An antibody Fv against a Nocardia type VII secretion system-associated protein

The chemical problem at this site is that greasy and charged groups sit side by side. The target, a type VII secretion system-associated protein from Nocardia, presents helices, loops and a short strand where aliphatic and aromatic side chains mix with histidines, aspartates and arginines. A binder has to cover the nonpolar surface while paying for any polar group it takes out of water.

Target sequence: MWLGGGLSEEEPRGSGTALAGAVMDRSESGTVRQGDWFVLTSPAWEPNESEQSPPPRTIVGRWKIGADGRVGPFEPNPAYLPPDEQSPTDPLDALLHLIHAGDADAGAELVPTLRQSVVEIGCDEHGRPVIDKAPDDVPCVLVVTAHAQKFGPPVQRWLRLVGDELPAVIPPGVDILLNANGRAAFRLRAEALHRDGSATRD

Starting Fv: VH: QVQLVQSGAEVKKPGSSVKVSCKASGYTLSDYLLHWVRQAPGQGLEWMGIIYELLGYIYYNQRFKGRVTITADESTSTAYMELSSLRSEDTAVYYCARNDKKLDVIVYWGQGTLVTVSS VL: DIVMTQTPLSLSVTPGQPASISCRSSQSLLLFDKTIQLHWYLQKPGQSPQLLIYKASNRASGVPDRFSGSGSGTDFTLKISRVEAEDVGVYYCMQGLYPPSTFGQGTKLEIK

This is the structural model for those sequences.
Amino acid sequence: MWLGGGLSEEEPRGSGTALAGAVMDRSESGTVRQGDWFVLTSPAWEPNESEQSPPPRTIVGRWKIGADGRVGPFEPNPAYLPPDEQSPTDPLDALLHLIHAGDADAGAELVPTLRQSVVEIGCDEHGRPVIDKAPDDVPCVLVVTAHAQKFGPPVQRWLRLVGDELPAVIPPGVDILLNANGRAAFRLRAEALHRDGSATRD
Amino acid sequence: QVQLVQSGAEVKKPGSSVKVSCKASGYTLSDYLLHWVRQAPGQGLEWMGIIYELLGYIYYNQRFKGRVTITADESTSTAYMELSSLRSEDTAVYYCARNDKKLDVIVYWGQGTLVTVSS
Amino acid sequence: DIVMTQTPLSLSVTPGQPASISCRSSQSLLLFDKTIQLHWYLQKPGQSPQLLIYKASNRASGVPDRFSGSGSGTDFTLKISRVEAEDVGVYYCMQGLYPPSTFGQGTKLEIK
């Protein structure tokens, strides 16, 4: 079976659904179509002969299939339970683990995948991003790629947004700390999310 | 083809800073993880930090606590490691090193830069 | 930080005889993709380190068949089936699982 969503009428840009399936399927995950959604399932779940519906805790997340066949951003499932502590919580977290282990191809895919993923930014009660210093005194905002990454110091409010919108809400000179309390915590400069419409570097 | 050529040996006084350069050729500097590793005389290897310029990602070993700064200049294909508030225990050979893309492990090393910190 | 402990720290071997070096990590080095993020380097006298074995058991390009790596979990071994004079140097295990990357203390191999 094809690991991605299995749709052949419209190829998603950058193979977003296929990539997500592939990085999670090193953890034996799969992607299946359910109505207007591609649903990414846990490697801990396999269909049995009497039940074909994955339990809610085994759904990693989903993509909305629009009326034009285009695939929306990845929406993590807040109820997802990874099979163990070594398993990524979502495709972005999987990429972070791979990058830490030295995988350059995963590095090249991080920003495109982030731009097409729903994430949450830590905010005060008024919806303003909270800026705290990293241990090296660099100011950062907190961003989590899934609910399971919200462990750690209390945050008043998490604001959901597509990663492509992060640069618009983060002050200049403030880095993004992805999954700060997870195993694959990663600090990203906000400028790395700049739209690609010119030469690669400043 | 891949080469990492480092700046020459330096002698420094305690309390000063040193900035070691690493010129990359045969590849695009920003596309790969570049590590900095040091080795005190007669001692083992110590990982100092990493830069991945494509993502603006920089990670420092906490044992250096803000004394190390790693930067890269893509226009000159050169990475830099600056170590401040030097002490005699910072006397070491400093290496830059790069991962191989297929193996996902450090394969390419610079020739090393001896930094001597003495009164 | 993941602590890497090598034994022995020094090894004196008659040419043609086998050698074995152990490396123990303070936690599992298994990544979720089932690869083991443990690597072995040789630093010959006066040279930069060079990769011998990556991901526990894979020989780097140009490394002779007499070198082999094994192990899983937290215990790893580098073996040299017949030591040659060119094998002199310091051997390091290294974990590449999560930063900060860490090395073992090194094992100095000398010819007796």

All structures and changes in binding here are predicted, and none is measured. Binder residues carry H: or L: for the heavy or light chain, target residues have no prefix, and numbering is sequential along each chain. Each step starts from the parent, the best design so far.

The first step is L:Leu97Tyr, and what it produces is much weaker predicted binding. The leucine, in CDR-L3, only grazes His100 and Ala101, and the tyrosine variant cannot be placed reliably on the target. Such light contacts do not explain the loss, though the larger ring may disturb the loop.

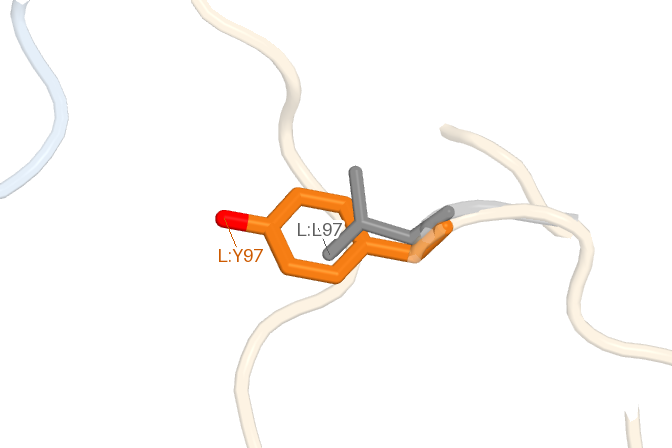
L:Leu97Tyr laid onto the parent's pose, with the old side chain gray and the new one orange; target residues, blue in close-ups, are too distant to appear here. Dashes in these pictures mark polar contacts in a single prediction; some don't hold up in repeat predictions, and the text doesn't count them.

With H:Tyr52Phe, the modelled affinity rises. In CDR-H2, the tyrosine lies against Ile99 and Gly107 and hydrogen-bonds to the backbone of Ala104. Phenylalanine gives up that bond but packs against all these residues, while H:Leu33, H:Leu54 and H:Leu55 gain contact with Ala104, Ala108 and Gly107, respectively. Removing the hydroxyl probably lets this nonpolar cluster settle closer to the target. This variant becomes the parent.

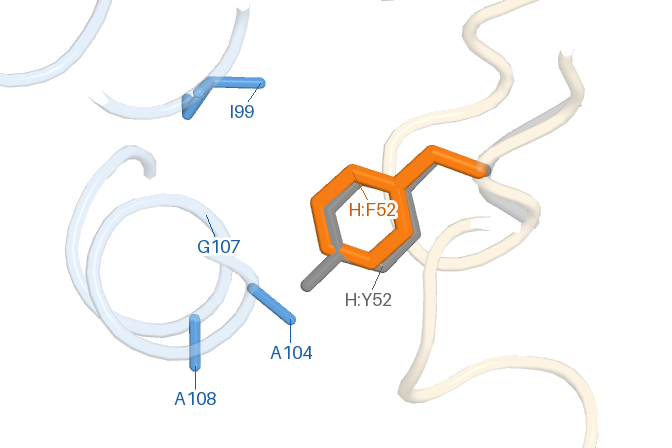
H:Tyr52Phe with target Ile99, Ala104, Gly107 and Ala108.

As for L:Asp33Tyr, the variant is predicted to bind far more loosely. The CDR-L1 aspartate rests against Arg26 in a salt bridge, and with tyrosine no dependable binding geometry emerges. The lost charge, the added bulk or both could be responsible. The aspartate stays.

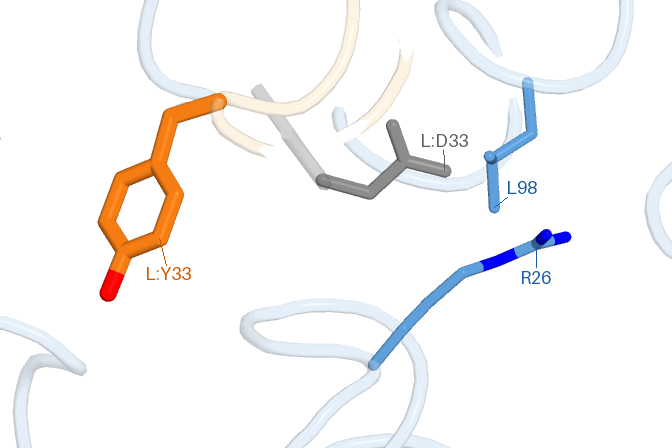
L:Asp33Tyr laid onto the parent's pose, with target Arg26 and Leu98.

H:Tyr57Val is expected to lower affinity sharply. This CDR-H2 tyrosine packs against His100 and Phe186, linking a helix to the strand, whereas the valine variant has no well-defined pose. A short, branched side chain presumably cannot span that distance or offer those rings a flat face. The tyrosine is kept.

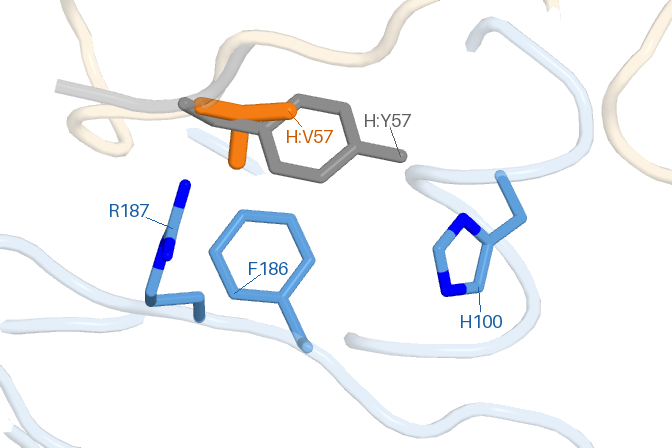
H:Tyr57Val laid onto the parent's pose, with target His100, Phe186 and Arg187.

With H:Lys101Ser, computed binding goes down steeply. The lysine reaches from CDR-H3 to form a salt bridge with Asp105, and without it the placement of the Fv is uncertain. Serine has neither the length nor the charge, which suggests that this ion pair helps anchor the loop. The parent is unchanged.

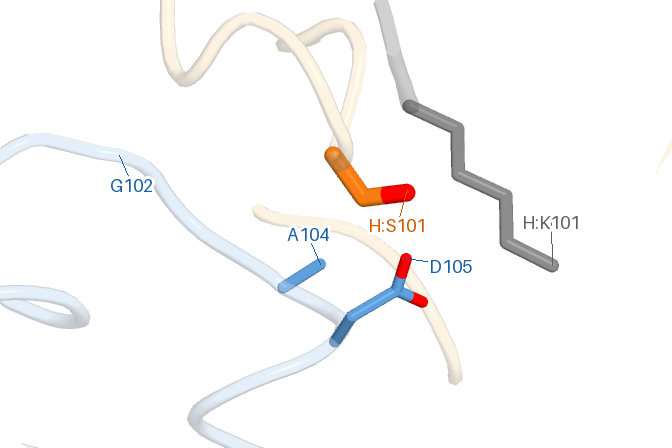
H:Lys101Ser laid onto the parent's pose, with target Gly102, Ala104 and Asp105.

As far as predicted binding goes, H:Asp104Gly is beneficial. The CDR-H3 aspartate presses against Gly102 and Asp103, putting negative charge beside negative charge. Glycine merely brushes Ala101 and Gly102. Elsewhere, L:Phe32 picks up Ser27 and L:Tyr98 loses its packing against His97. Since glycine offers so little surface, relief of repulsion is the likely explanation. The mutation is carried forward.

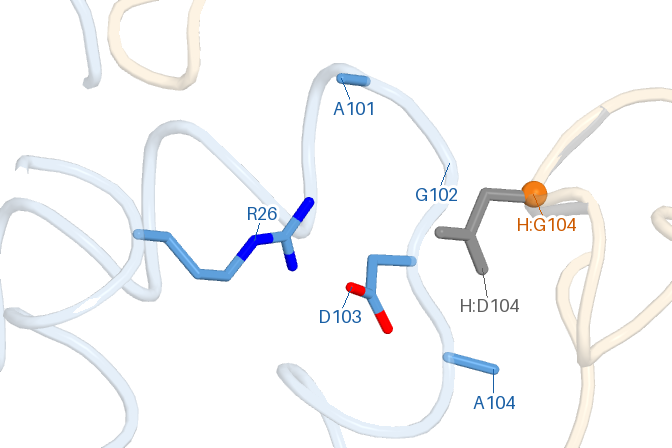
H:Asp104Gly with target Arg26, Ala101, Gly102, Asp103 and Ala104.

The next step pairs H:Asp31Lys with H:Gly104Lys, and what they produce is tighter modelled binding. In CDR-H1, H:Asp31 had a salt bridge to Arg201, while its replacement only skims Ala104. H:Lys104 lies along Asp103 and forms salt bridges with Asp103 and Asp105. H:Phe52 gains packing against Ile99, while L:Phe32 loses Ser27 and L:Asp33 its packing against Arg26. Complementing the acidic patch is a plausible source of the gain, but neither mutation is tested alone. Both enter the parent.

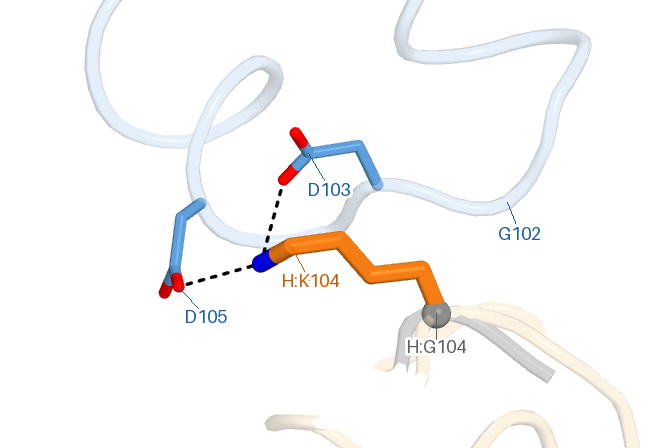
H:Gly104Lys with target Gly102, Asp103 and Asp105.

With L:Tyr98Asp, the computed affinity stays about where it was. The CDR-L3 tyrosine packs against His97 and hydrogen-bonds to it, whereas aspartate pairs with Arg183. One interaction seems to pay for the other, and the parent keeps its tyrosine.

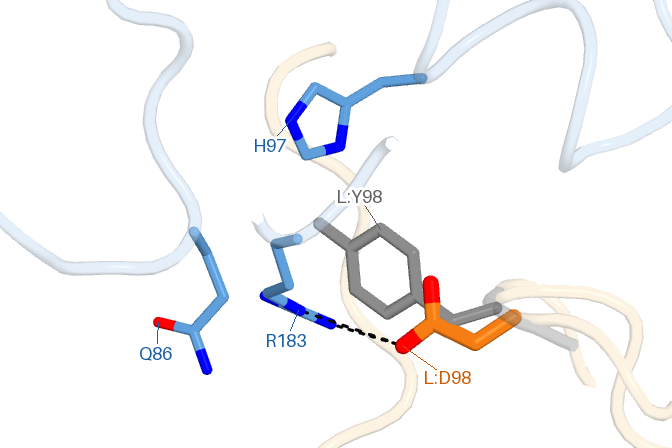
L:Tyr98Asp with target Gln86, His97 and Arg183.

Given H:Leu33Phe, the Fv is predicted to bind much like the parent. The CDR-H1 leucine covers Gly102 and Ala104, and the ring extends this to Ile99 and Asp103. H:Tyr57 gains Ile99, H:Tyr59 gains His100 and L:Asp33 regains Arg26. However, H:Phe52 loses Ile99, and H:Leu55 loses a backbone-to-backbone hydrogen bond with Arg189. The extra bulk appears only to redistribute contacts, and the leucine stays.

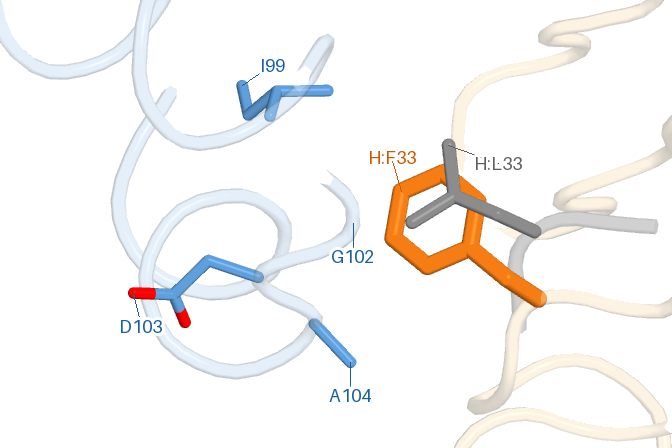
H:Leu33Phe with target Ile99, Gly102, Asp103 and Ala104.

L:Tyr98Phe is expected to leave affinity essentially intact. The hydrogen bond to His97 goes with the hydroxyl, and the ring now lies against His100 and Arg183. Taken with the aspartate variant, this suggests a position with several comparable ways to meet the target. The mutation is not retained.

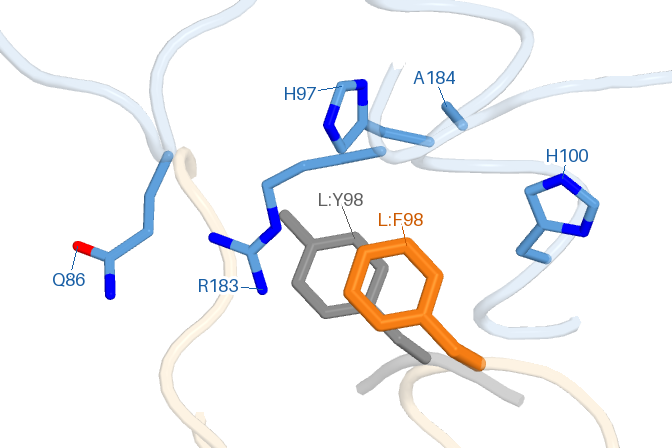
L:Tyr98Phe with target Gln86, His97, His100, Arg183 and Ala184.

When H:Phe52Tyr and L:Phe32Arg are made together, predicted binding goes down a long way. In the parent, H:Phe52 covers Ile99, Ala104 and Gly107, while L:Phe32 of CDR-L1 nestles among Val23, Pro88, Ala94, His97 and Leu98. The double mutant yields no trustworthy pose. Tyrosine was already the less favored residue at H:52, and arginine would bring a charge into a largely nonpolar pocket. Both may contribute, and neither is kept.

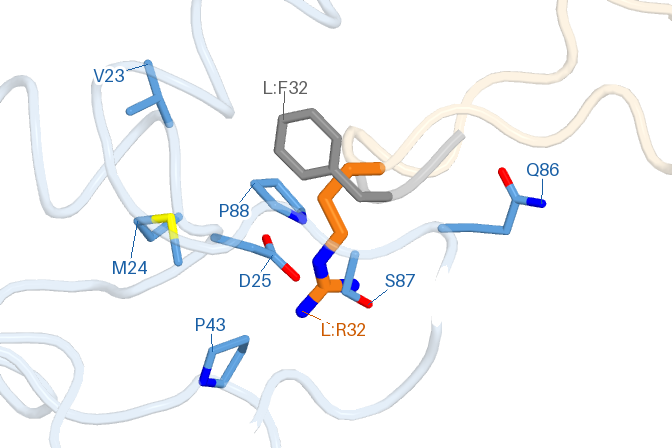
L:Phe32Arg with nearby target residues, including Val23, Asp25, Gln86 and Pro88.

For modelled binding, the combination of H:Phe52Val and H:Asn99Tyr is strongly detrimental. Valine makes no lasting contact where the ring sat against Ile99, Ala104 and Gly107. In CDR-H3, the asparagine hardly reached Gly102, while tyrosine covers Gly102, Asp103 and Ala104 and hydrogen-bonds to the Ala104 backbone. L:Gln27 gains a hydrogen bond to Arg183 and L:Phe32 touches Ser27, but H:Glu53 loses its salt bridge to Arg189 and H:Lys104 comes near the like-charged Arg26. The new contacts may not make up for the missing ring and poorer electrostatics, although the two mutations cannot be separated. The parent stands.

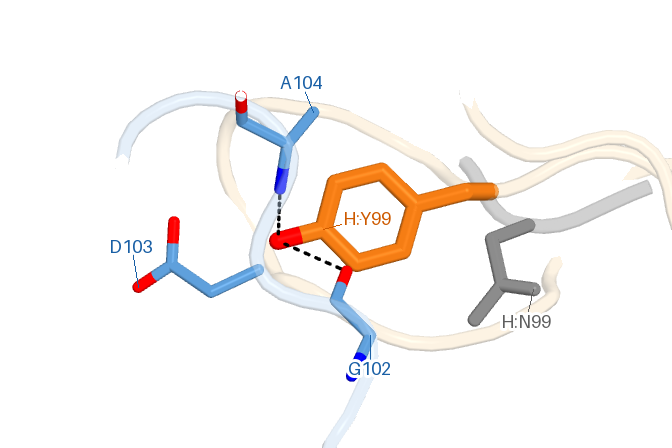
H:Asn99Tyr with target Gly102, Asp103 and Ala104.

What H:Lys31Phe and H:Leu33Gln produce together is roughly unaltered predicted binding. At H:31, phenylalanine only skims Ala104, as lysine did. The glutamine keeps Gly102 and exchanges packing against Ala104 for a hydrogen bond to the Ile99 backbone. H:Tyr32 takes up contact with Ala104, and H:Glu53 gains a backbone hydrogen bond with Arg195. This looks like an even trade, and the pair is not carried forward.

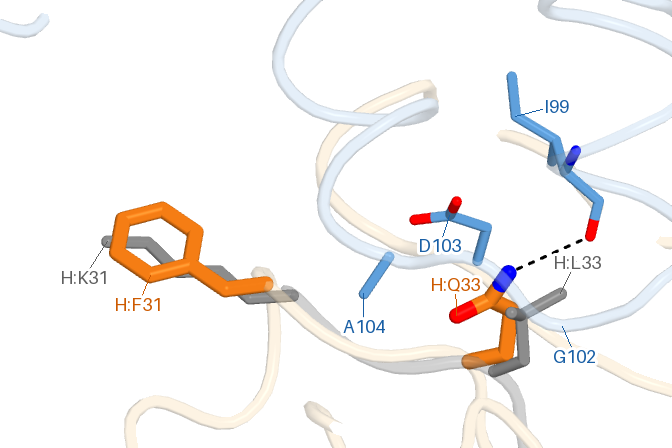
H:Leu33Gln and H:Lys31Phe with target Ile99, Gly102, Asp103 and Ala104.

With H:Asn99Leu and L:Phe32Leu, the computed affinity falls sharply. H:Leu99 packs against Gly102, which the asparagine scarcely met. L:Leu32 retains Pro88, Ala94, His97 and Leu98 but no longer reaches Val23. L:Leu31 gains Ala101, yet H:Phe52 loses Ile99 and the salt bridge from H:Lys101 to Asp105 breaks. An underfilled pocket, a displaced CDR-H3 or both could account for the drop, and neither mutation is adopted.

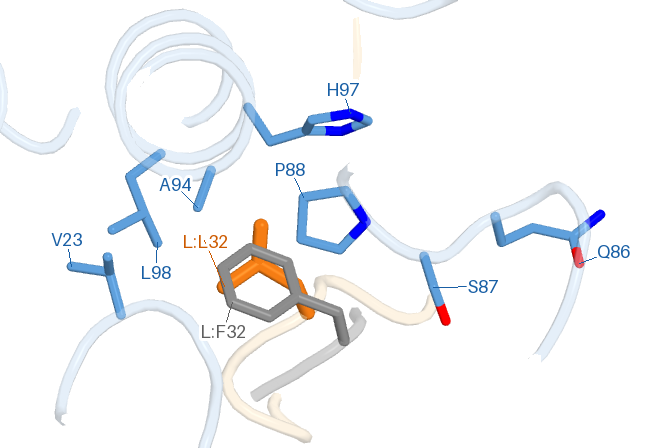
L:Phe32Leu with target residues including Val23, Pro88, Ala94, His97 and Leu98.

The best design overall comes from the seventh step. It differs from the start by H:Asp31Lys, H:Tyr52Phe and H:Asp104Lys, has a confidently modelled interface, and is predicted to bind far better.

Final Fv: VH: QVQLVQSGAEVKKPGSSVKVSCKASGYTLSKYLLHWVRQAPGQGLEWMGIIFELLGYIYYNQRFKGRVTITADESTSTAYMELSSLRSEDTAVYYCARNDKKLKVIVYWGQGTLVTVSS VL: DIVMTQTPLSLSVTPGQPASISCRSSQSLLLFDKTIQLHWYLQKPGQSPQLLIYKASNRASGVPDRFSGSGSGTDFTLKISRVEAEDVGVYYCMQGLYPPSTFGQGTKLEIK

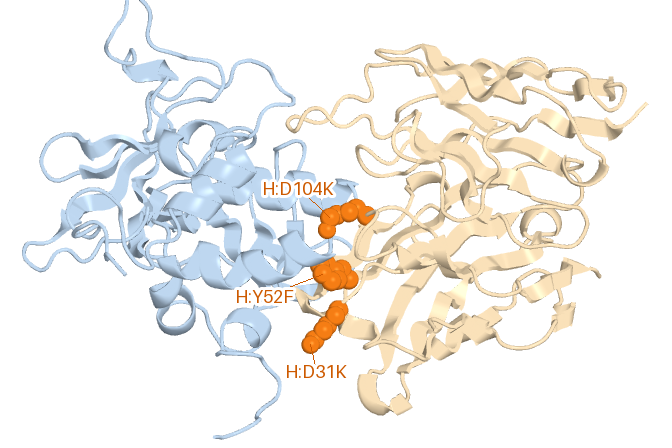
The whole final complex, with the target pale blue, the binder pale orange and the side chains that differ from the start as orange spheres.

The predictions favor aromatic anchors: H:Phe52, without a hydroxyl, against Ile99, Ala104 and Gly107; H:Tyr57 across His100 and Phe186; and probably L:Phe32 in the pocket around Pro88 and Leu98, although it is only varied alongside other mutations. H:Leu55 on the Leu110, Phe186 and Leu188 patch and H:Glu53 opposite Arg189 support these anchors in the model but are untested. Facing Asp103 and Asp105, the favored design carries positive charge at H:101 and H:104. H:31, H:33 and L:98 appear more tolerant.

The predictions argue against an acid at H:104, against shrinking the aromatic anchors or charging the pocket, and against tyrosine at L:33 or L:97. Both replacements of H:Asn99 occur in pairs with much weaker predicted binding, so asparagine is the cautious choice there, even though the alternatives touch more of the target.